# Designing a minibinder for a DUF4369 protein

The surface this binder covers is built largely from β-strands, with hydrophobic side chains, a strand edge and loops bearing charged residues. It belongs to a DUF4369 domain-containing protein from Cytophagales. The 78-residue minibinder meets it mainly with its first helix and fourth strand.

Target: MKYRSALLSGLVTLLSSVAHSQCVVSQDAKNRVITTCQFYAPKNGLLVNRPDRSQALTQVTFLGSEYLTYPIWQDGTLESGDPKKPIPCQIAFNIATNVVKCRFEGDEQEYEVQPEAFTIHDMRFTSQLRDKGSKTSRVYYMVLYAGKTRLLKQIRSNLSVVKRDAYSLEQSFDGTFINSKTYFIQRNNERLRVVNLSRKSVLGVLKDPTSQLDNYITQRKLDVNQLVDVVAYYDGFQK

Starting binder: MSEELQKITITIYDKDGKKVKEVILTRKEPLTLSSALSYAFEYLEEPEGDKYDKLIIKTNDGSKYNITLEPKNKLKKK

Backbone model:
Amino acid sequence: MKYRSALLSGLVTLLSSVAHSQCVVSQDAKNRVITTCQFYAPKNGLLVNRPDRSQALTQVTFLGSEYLTYPIWQDGTLESGDPKKPIPCQIAFNIATNVVKCRFEGDEQEYEVQPEAFTIHDMRFTSQLRDKGSKTSRVYYMVLYAGKTRLLKQIRSNLSVVKRDAYSLEQSFDGTFINSKTYFIQRNNERLRVVNLSRKSVLGVLKDPTSQLDNYITQRKLDVNQLVDVVAYYDGFQK
Amino acid sequence: MSEELQKITITIYDKDGKKVKEVILTRKEPLTLSSALSYAFEYLEEPEGDKYDKLIIKTNDGSKYNITLEPKNKLKKK
Repeated sequence: MKYRSALLSGLVTLLSSVAHSQCVVSQDAKNRVITTCQFYAPKNGLLVNRPDRSQALTQVTFLGSEYLTYPIWQDGTLESGDPKKPIPCQIAFNIATNVVKCRFEGDEQEYEVQPEAFTIHDMRFTSQLRDKGSKTSRVYYMVLYAGKTRLLKQIRSNLSVVKRDAYSLEQSFDGTFINSKTYFIQRNNERLRVVNLSRKSVLGVLKDPTSQLDNYITQRKLDVNQLVDVVAYYDGFQK
Repeated sequence: MSEELQKITITIYDKDGKKVKEVILTRKEPLTLSSALSYAFEYLEEPEGDKYDKLIIKTNDGSKYNITLEPKNKLKKK
């Protein structure tokens, strides 16, 4: 614990001059999620140039955010190690970096964690280690269906930045967070297989020598709920 | 606090998907969105910045930022 509170009243003017290099997620008047970032941009310099070079404070505004949810912090649970008891906490899931943070009641500190599984709001996530030999990081997948066969969804966010222009004629954004989704099927304990929302892709991944699944799927294109139903149907006759 | 330096790799691709630059750096502080933007904007200010299409910043622990660099011509400009 720091003794900074004793000096805060004397630093009011300094606080207004020191708020740099951060991003704040908010909601605009049209209920759009907005990320506003301030940072120093090195003027015409190399990235690893001098540590103390001329810089200009820059502000940008993006549509969307790097987080799964808004508000960022949601009620959730962590699961790790011995399973039994989920640990309730506030969860923030960064889908741009695949990082989970938590806050516990009575503690103002944020913790970066790597649970085996977690929930945020009403969504459940499971994980796999990034590498067979890696002990340091996990990849998180939303669980859409769980049985002997699992249907998983990976959500990623990528930032698209518009080059700075003095001619921003509208109140346009300096960029946008674009979410992408990838679906996976896992039979038993096999490796994850990518699946698309189509009959052809599902039949290619879920081997069905008796054609039971082939007769069940009549549409060429599937939505997510139909994909869940298909996987659950397959799981019902898998031995 | 561990003084483990964080190694990051910045890879830049052109519009054809060809890698045109790769830079390896070390940092004491964790990579944040603000620091990633600082890198991205520095590259946008380079003379050849108009050629850059995508910037990927990865840490040795696997966290990364994928940043698409949209040229002015693709946006409504006057």

All structures and binding outcomes here are computed, and none has been tested experimentally. Each step makes substitutions in the parent, the best design so far.

## Step 1: L37E+K64Y+K78R

The binder's Leu37 rests against target Cys37, Phe39 and Phe62. Its Lys64 lies near target Arg156, and Lys78 makes no lasting contact. How does predicted affinity change?

Prediction: It falls sharply. Glu37 loses target Phe39, Tyr64 and Arg78 contribute little, and the binder shifts, breaking a backbone bond to target Leu159. A charge in a hydrophobic patch is the likeliest cause, though no substitution is isolated.

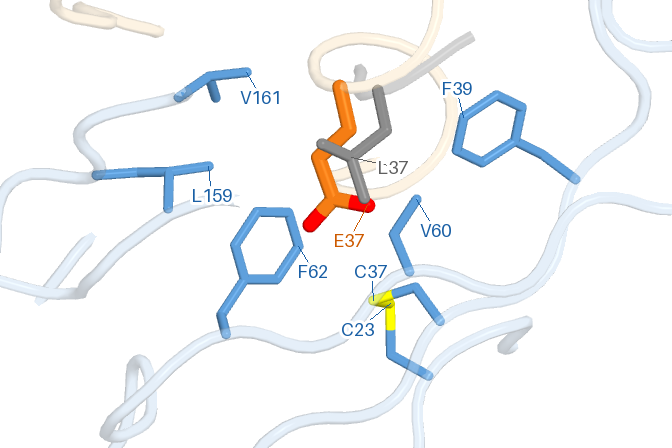
L37E near target Cys37, Phe39 and Phe62, with the old side chain gray, the new one orange and target residues blue. Dashes in these pictures mark polar contacts in a single prediction; the text counts only contacts that most of the models share.

## Step 2: E42L+N66G

The binder's Glu42 touches target Pro42 and forms a salt bridge with Arg53. Its Asn66 contacts target Asn158 and pairs backbones with Leu159. Is this variant a worse predicted binder than the parent?

Prediction: Yes, worse. Leu42 adds contacts with target Gly45 and Leu47 but gives up the salt bridge, while Gly66 only grazes Leu159. Flexible glycine may loosen the strand pairing, though either loss could matter.

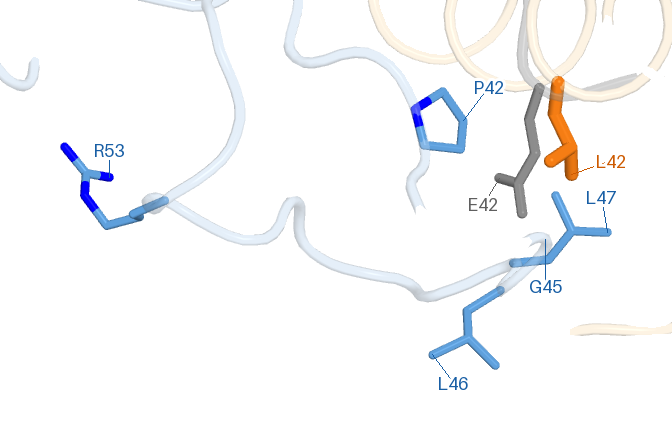
E42L near target Pro42, Gly45, Leu47 and Arg53.

## Step 3: L37V+D50Y+L69H

The binder's Leu37 sits on target Cys37, Phe39 and Phe62, while Asp50 and Leu69 brush target Lys163 and Val161, respectively. How would modelled binding shift?

Prediction: It would likely weaken. Val37 misses target Cys37, Tyr50 has no stable contact, and His69 lies along target Val161 to Lys163. The binder moves and loses hydrogen bonds to target Tyr40 and Lys163. Valine may be too short to seat the helix.

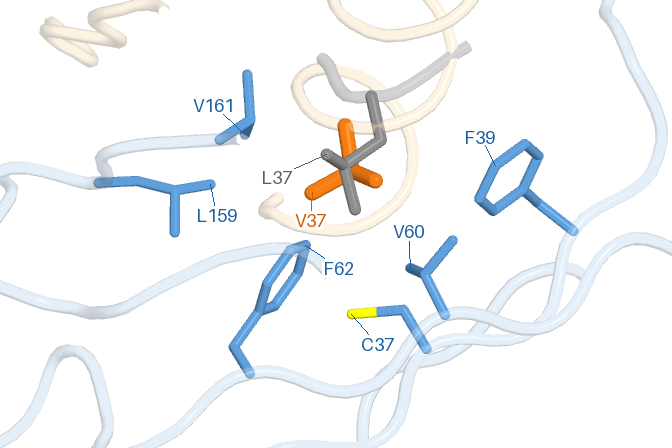
L37V near target Cys37, Phe39 and Phe62.

## Step 4: S63R

The binder's Ser63, on the fourth strand, only skims target Thr97 and Val99. Does S63R impair predicted binding?

Prediction: No, it improves binding. Arg63 lies across both residues and forms a salt bridge with target Glu112, while the binder's Tyr65 and Ile67 gain contacts. Arginine probably fits because its long stem covers the surface and its charged tip reaches the acid. S63R joins the parent.

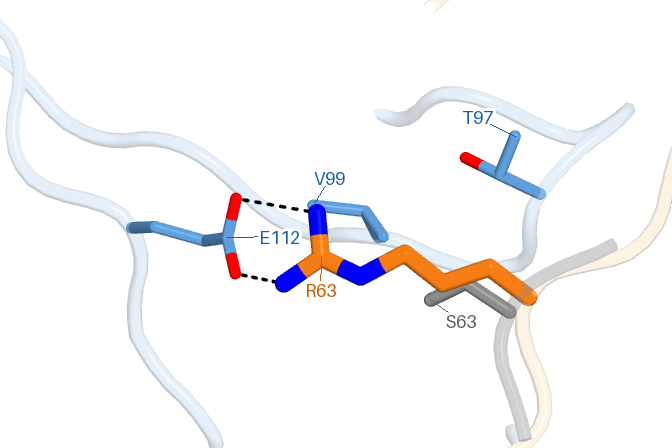
S63R near target Thr97, Val99 and Glu112.

## Step 5: E4D+G49S

The binder's Glu4 and Gly49 sit in loops, neither in steady contact with the target. What is the computed verdict?

Prediction: Favourable, with improved binding. Ser49 makes a backbone hydrogen bond to target Lys163, while Asp4 still has no partner. Replacing glycine may steady the loop, but the two effects cannot be separated. Both substitutions are kept.

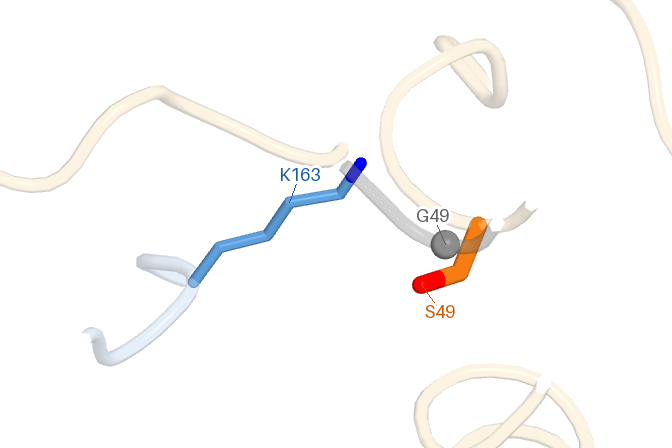
G49S near target Lys163.

## Step 6: F41R+T68L

The binder's Phe41 nestles among target Phe39, Ala41, Val60 and Val161. Its Thr68 pairs backbones with target Leu159 and Val161. What happens to predicted affinity?

Prediction: It falls. Arg41 hydrogen-bonds to target Thr58 but retains only Phe39 from the hydrophobic cluster, and the binder shifts. Leu68 preserves the backbone bonds and adds contact with target Ser160, so losing the aromatic ring is the likelier cause.

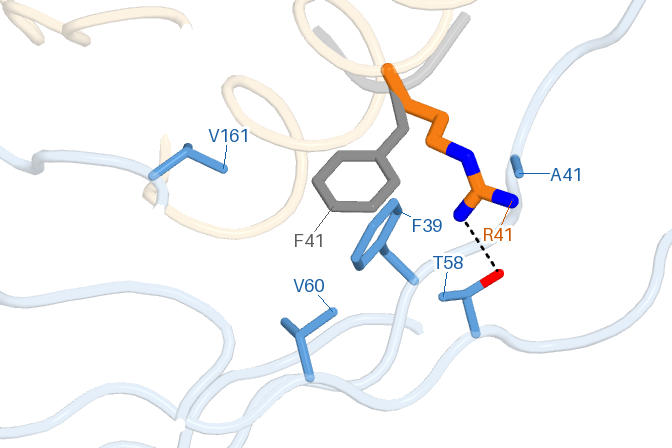
F41R near target Phe39, Ala41, Thr58, Val60 and Val161.

## Step 7: Q6Y

The binder's Gln6, on the first strand, has no regular target contact. Is the Q6Y variant expected to bind worse than the parent?

Prediction: No, they are comparable. Tyr6 leans on target Lys135, but touching a flexible lysine at the rim apparently adds little. The parent stays.

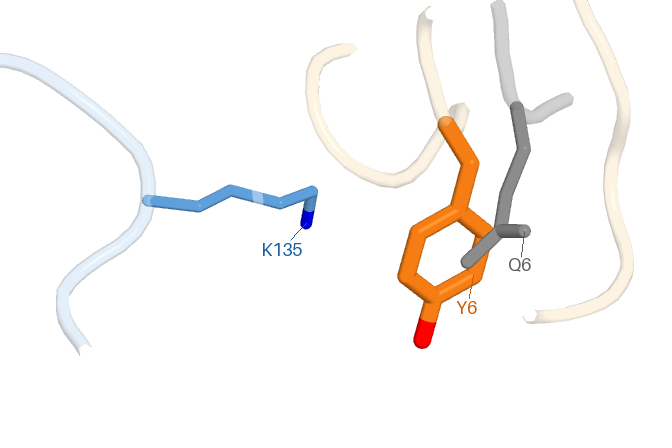
Q6Y near target Lys135.

## Step 8: L33Q+L75Y

The binder's Leu33 fits against target Cys23, Cys37, Glu66 and Phe177, while Leu75 just reaches target Val162. How would modelled binding respond?

Prediction: It would probably weaken greatly. No reliable bound arrangement emerges, so new contacts cannot be read. Polar glutamine plausibly suits this mostly hydrophobic pocket poorly, though Tyr75 may contribute.

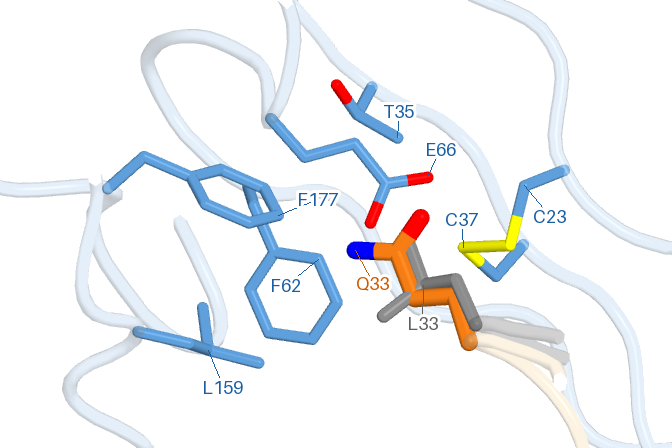
L33Q near target Cys23, Cys37, Glu66 and Phe177.

## Step 9: L37W+K64W+L69E

The binder's Leu37 contacts target Cys37, Phe39 and Phe62. Its Lys64 is near target Arg156, and Leu69 rests on target Lys163. Do these substitutions impair predicted binding?

Prediction: Yes, severely. The binder's placement becomes uncertain. Tryptophan may crowd the space that Leu37 fills, but no contacts are available to confirm this.

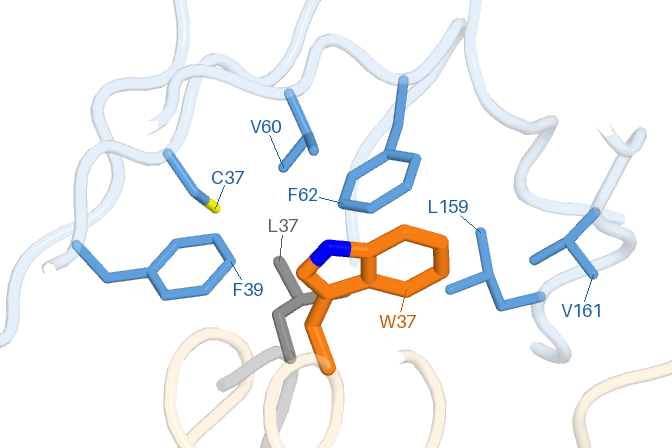
L37W near target Cys37, Phe39 and Phe62.

## Step 10: L33T+E45L+R63I

The binder's Leu33 fills the pocket by target Cys23, Glu45 touches target Pro42 and Asn44, and Arg63 bridges to target Glu112. What is the computed verdict here?

Prediction: Unfavourable, with much weaker binding. Thr33 hydrogen-bonds to target Glu66 but loses Cys37 and Phe177. Leu45 and Ile63 make only glancing contacts, and the salt bridge disappears. These losses probably add up.

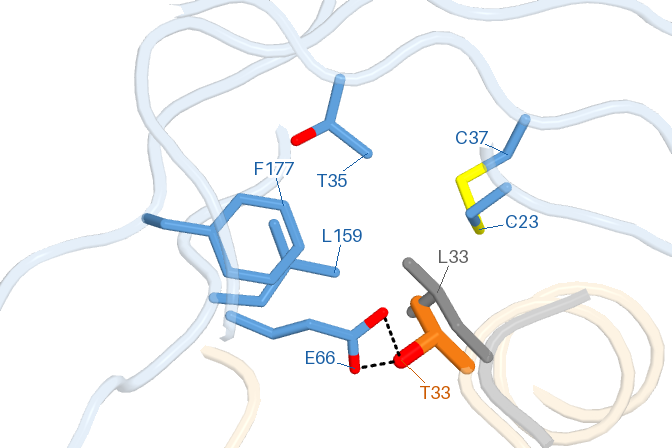
L33T near target Cys23, Cys37, Glu66 and Phe177.

## Step 11: L33S+D61S+E70A

The binder's Leu33 occupies its pocket, and Asp61 grazes target Ser137. Its Glu70 hydrogen-bonds to target Ser160 and pairs backbones with Val161 and Lys163. Which way does predicted affinity move?

Prediction: It falls steeply, and no dependable complex emerges. Small, polar serine would leave the pocket underfilled, echoing the other Leu33 variants, although Ala70 also removes a hydrogen-bonding side chain.

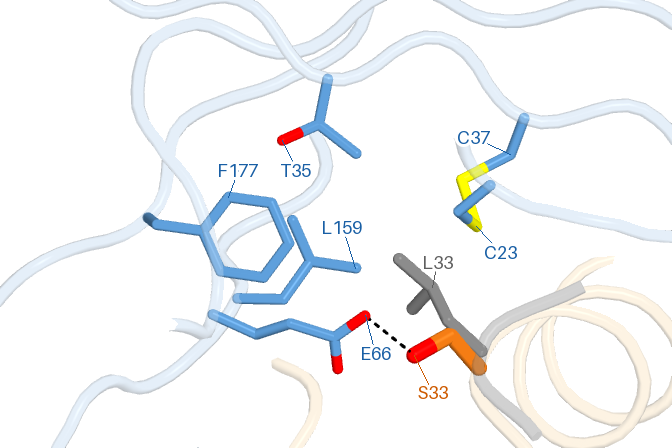
L33S near target Cys23, Cys37, Glu66 and Phe177.

## Step 12: E42D+R63I

The binder's Glu42 touches target Pro42, while Arg63 spans target Thr97, Val99 and Glu112. Is this variant predicted to bind worse than the parent?

Prediction: Yes, far worse. Asp42 keeps its contact, but Ile63 holds only target Thr97. Given step 4, losing arginine's reach and charge is the likely explanation.

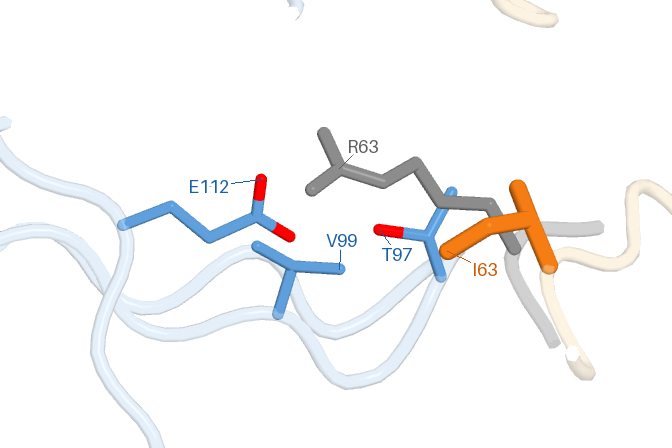
R63I near target Thr97, Val99 and Glu112.

## Step 13: L37W+K72D

The binder's Leu37 lies on target Cys37, Phe39 and Phe62. Its Lys72, in the second helix, touches target Val162 and Ser168. How would modelled binding shift?

Prediction: It would likely weaken substantially. Trp37 leaves target Cys37 and reaches Val60, Leu159 and Val161, but the binder moves and sheds contacts elsewhere. Asp72 loses its packing and sits near the like-charged target Asp165. Both excess bulk and repulsion may contribute.

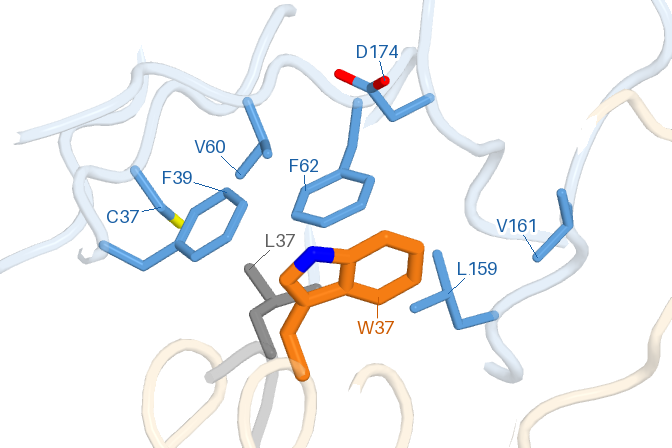
L37W near target Phe39, Val60, Phe62, Leu159 and Val161.

## Step 14: E45N+R63L+Y65N

The binder's Glu45 contacts target Pro42 and Asn44, and Arg63 pairs with target Glu112. Its Tyr65 covers target Ala96 and Thr97 and hydrogen-bonds to Glu66. Do these substitutions impair predicted binding?

Prediction: Yes, greatly. Asn45 and Asn65 hardly reach the target, and Leu63 keeps only target Thr97. Stripping packing and polar bonds from two nearby strand positions probably explains much of the drop.

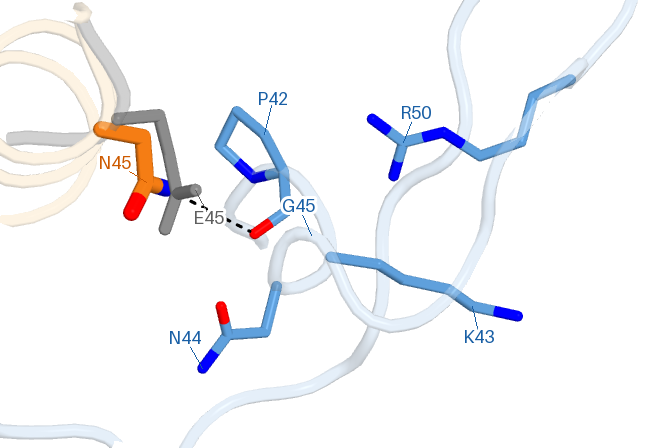
E45N near target Pro42, Lys43 and Asn44.

## Step 15: Q6Y+E45S+K72E

The binder's Gln6 has no steady partner, Glu45 contacts target Pro42 and Asn44, and Lys72 touches target Val162 and Ser168. What is the computed verdict?

Prediction: Favourable, as binding improves. Tyr6 meets target Lys135, and Ser45 keeps target Pro42. Glu72 forms a salt bridge with target Arg164, a hydrogen bond with Ser168 and a backbone bond with Lys163, despite nearby Asp165. Longer than aspartate, glutamate may better reach these partners, but its effect is not isolated. All three substitutions carry forward.

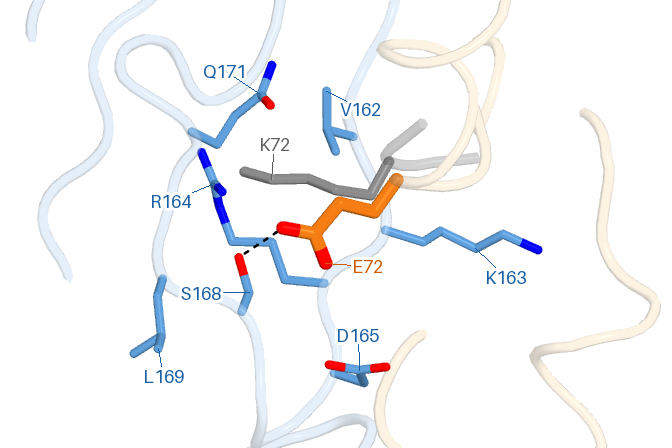
K72E near target Val162, Lys163, Arg164, Asp165 and Ser168.

## Step 16: S45A+K64R

The binder's Ser45 rests on target Pro42, and Lys64 brushes target Ala96 and Thr97. How does predicted affinity change?

Prediction: It holds steady. Ala45 keeps the proline contact, suggesting that the hydroxyl is dispensable. Arg64 approaches the like-charged target Arg156 with little apparent cost. The parent stays.

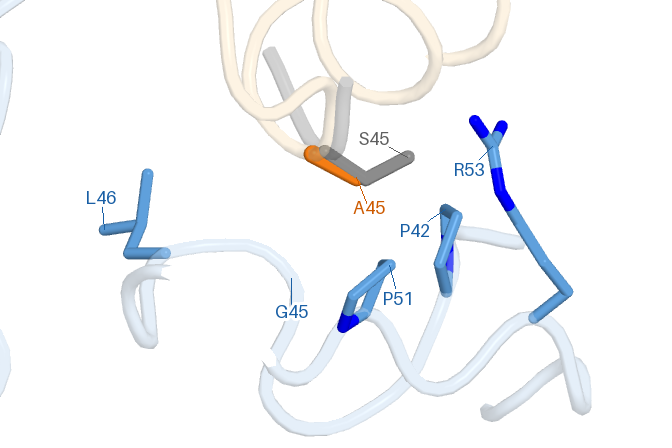
S45A near target Pro42.

## What this target wants

The best design comes from step 15 and carries E4D+Q6Y+E45S+G49S+S63R+K72E. Its modelled interface is confident, and its predicted binding is far better than the starting binder's.

Final binder: MSEDLYKITITIYDKDGKKVKEVILTRKEPLTLSSALSYAFEYLSEPESDKYDKLIIKTNDGRKYNITLEPENKLKKK

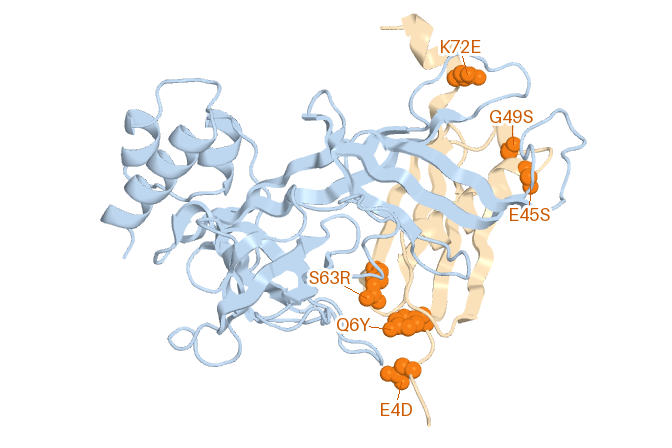
The final complex, with the target pale blue, the binder pale orange and side chains that differ from the start as orange spheres.

On the binder's first helix, the predictions favor Leu33 and Leu37 against the target's cysteines and phenylalanines, with aromatic Phe41 beside target Val60 and Val161. Every variant replacing one of these fares worse, although always alongside other substitutions.

On the fourth strand, they favor backbone pairing from binder Asn66, Thr68 and Glu70 to target Leu159, Val161 and Lys163, with binder Tyr65 covering target Ala96 and Thr97. The clearest single gain is the binder's long, positive Arg63 reaching target Glu112. Binder Glu72 appears to suit target Arg164, and position 45 accepts a small side chain.

The predictions argue against polar or charged residues at binder positions 33, 37 and 41, a smaller or bulkier residue at 37, glycine at 66, and leucine or isoleucine at 63. Extra contacts appear to help little when they displace the binder.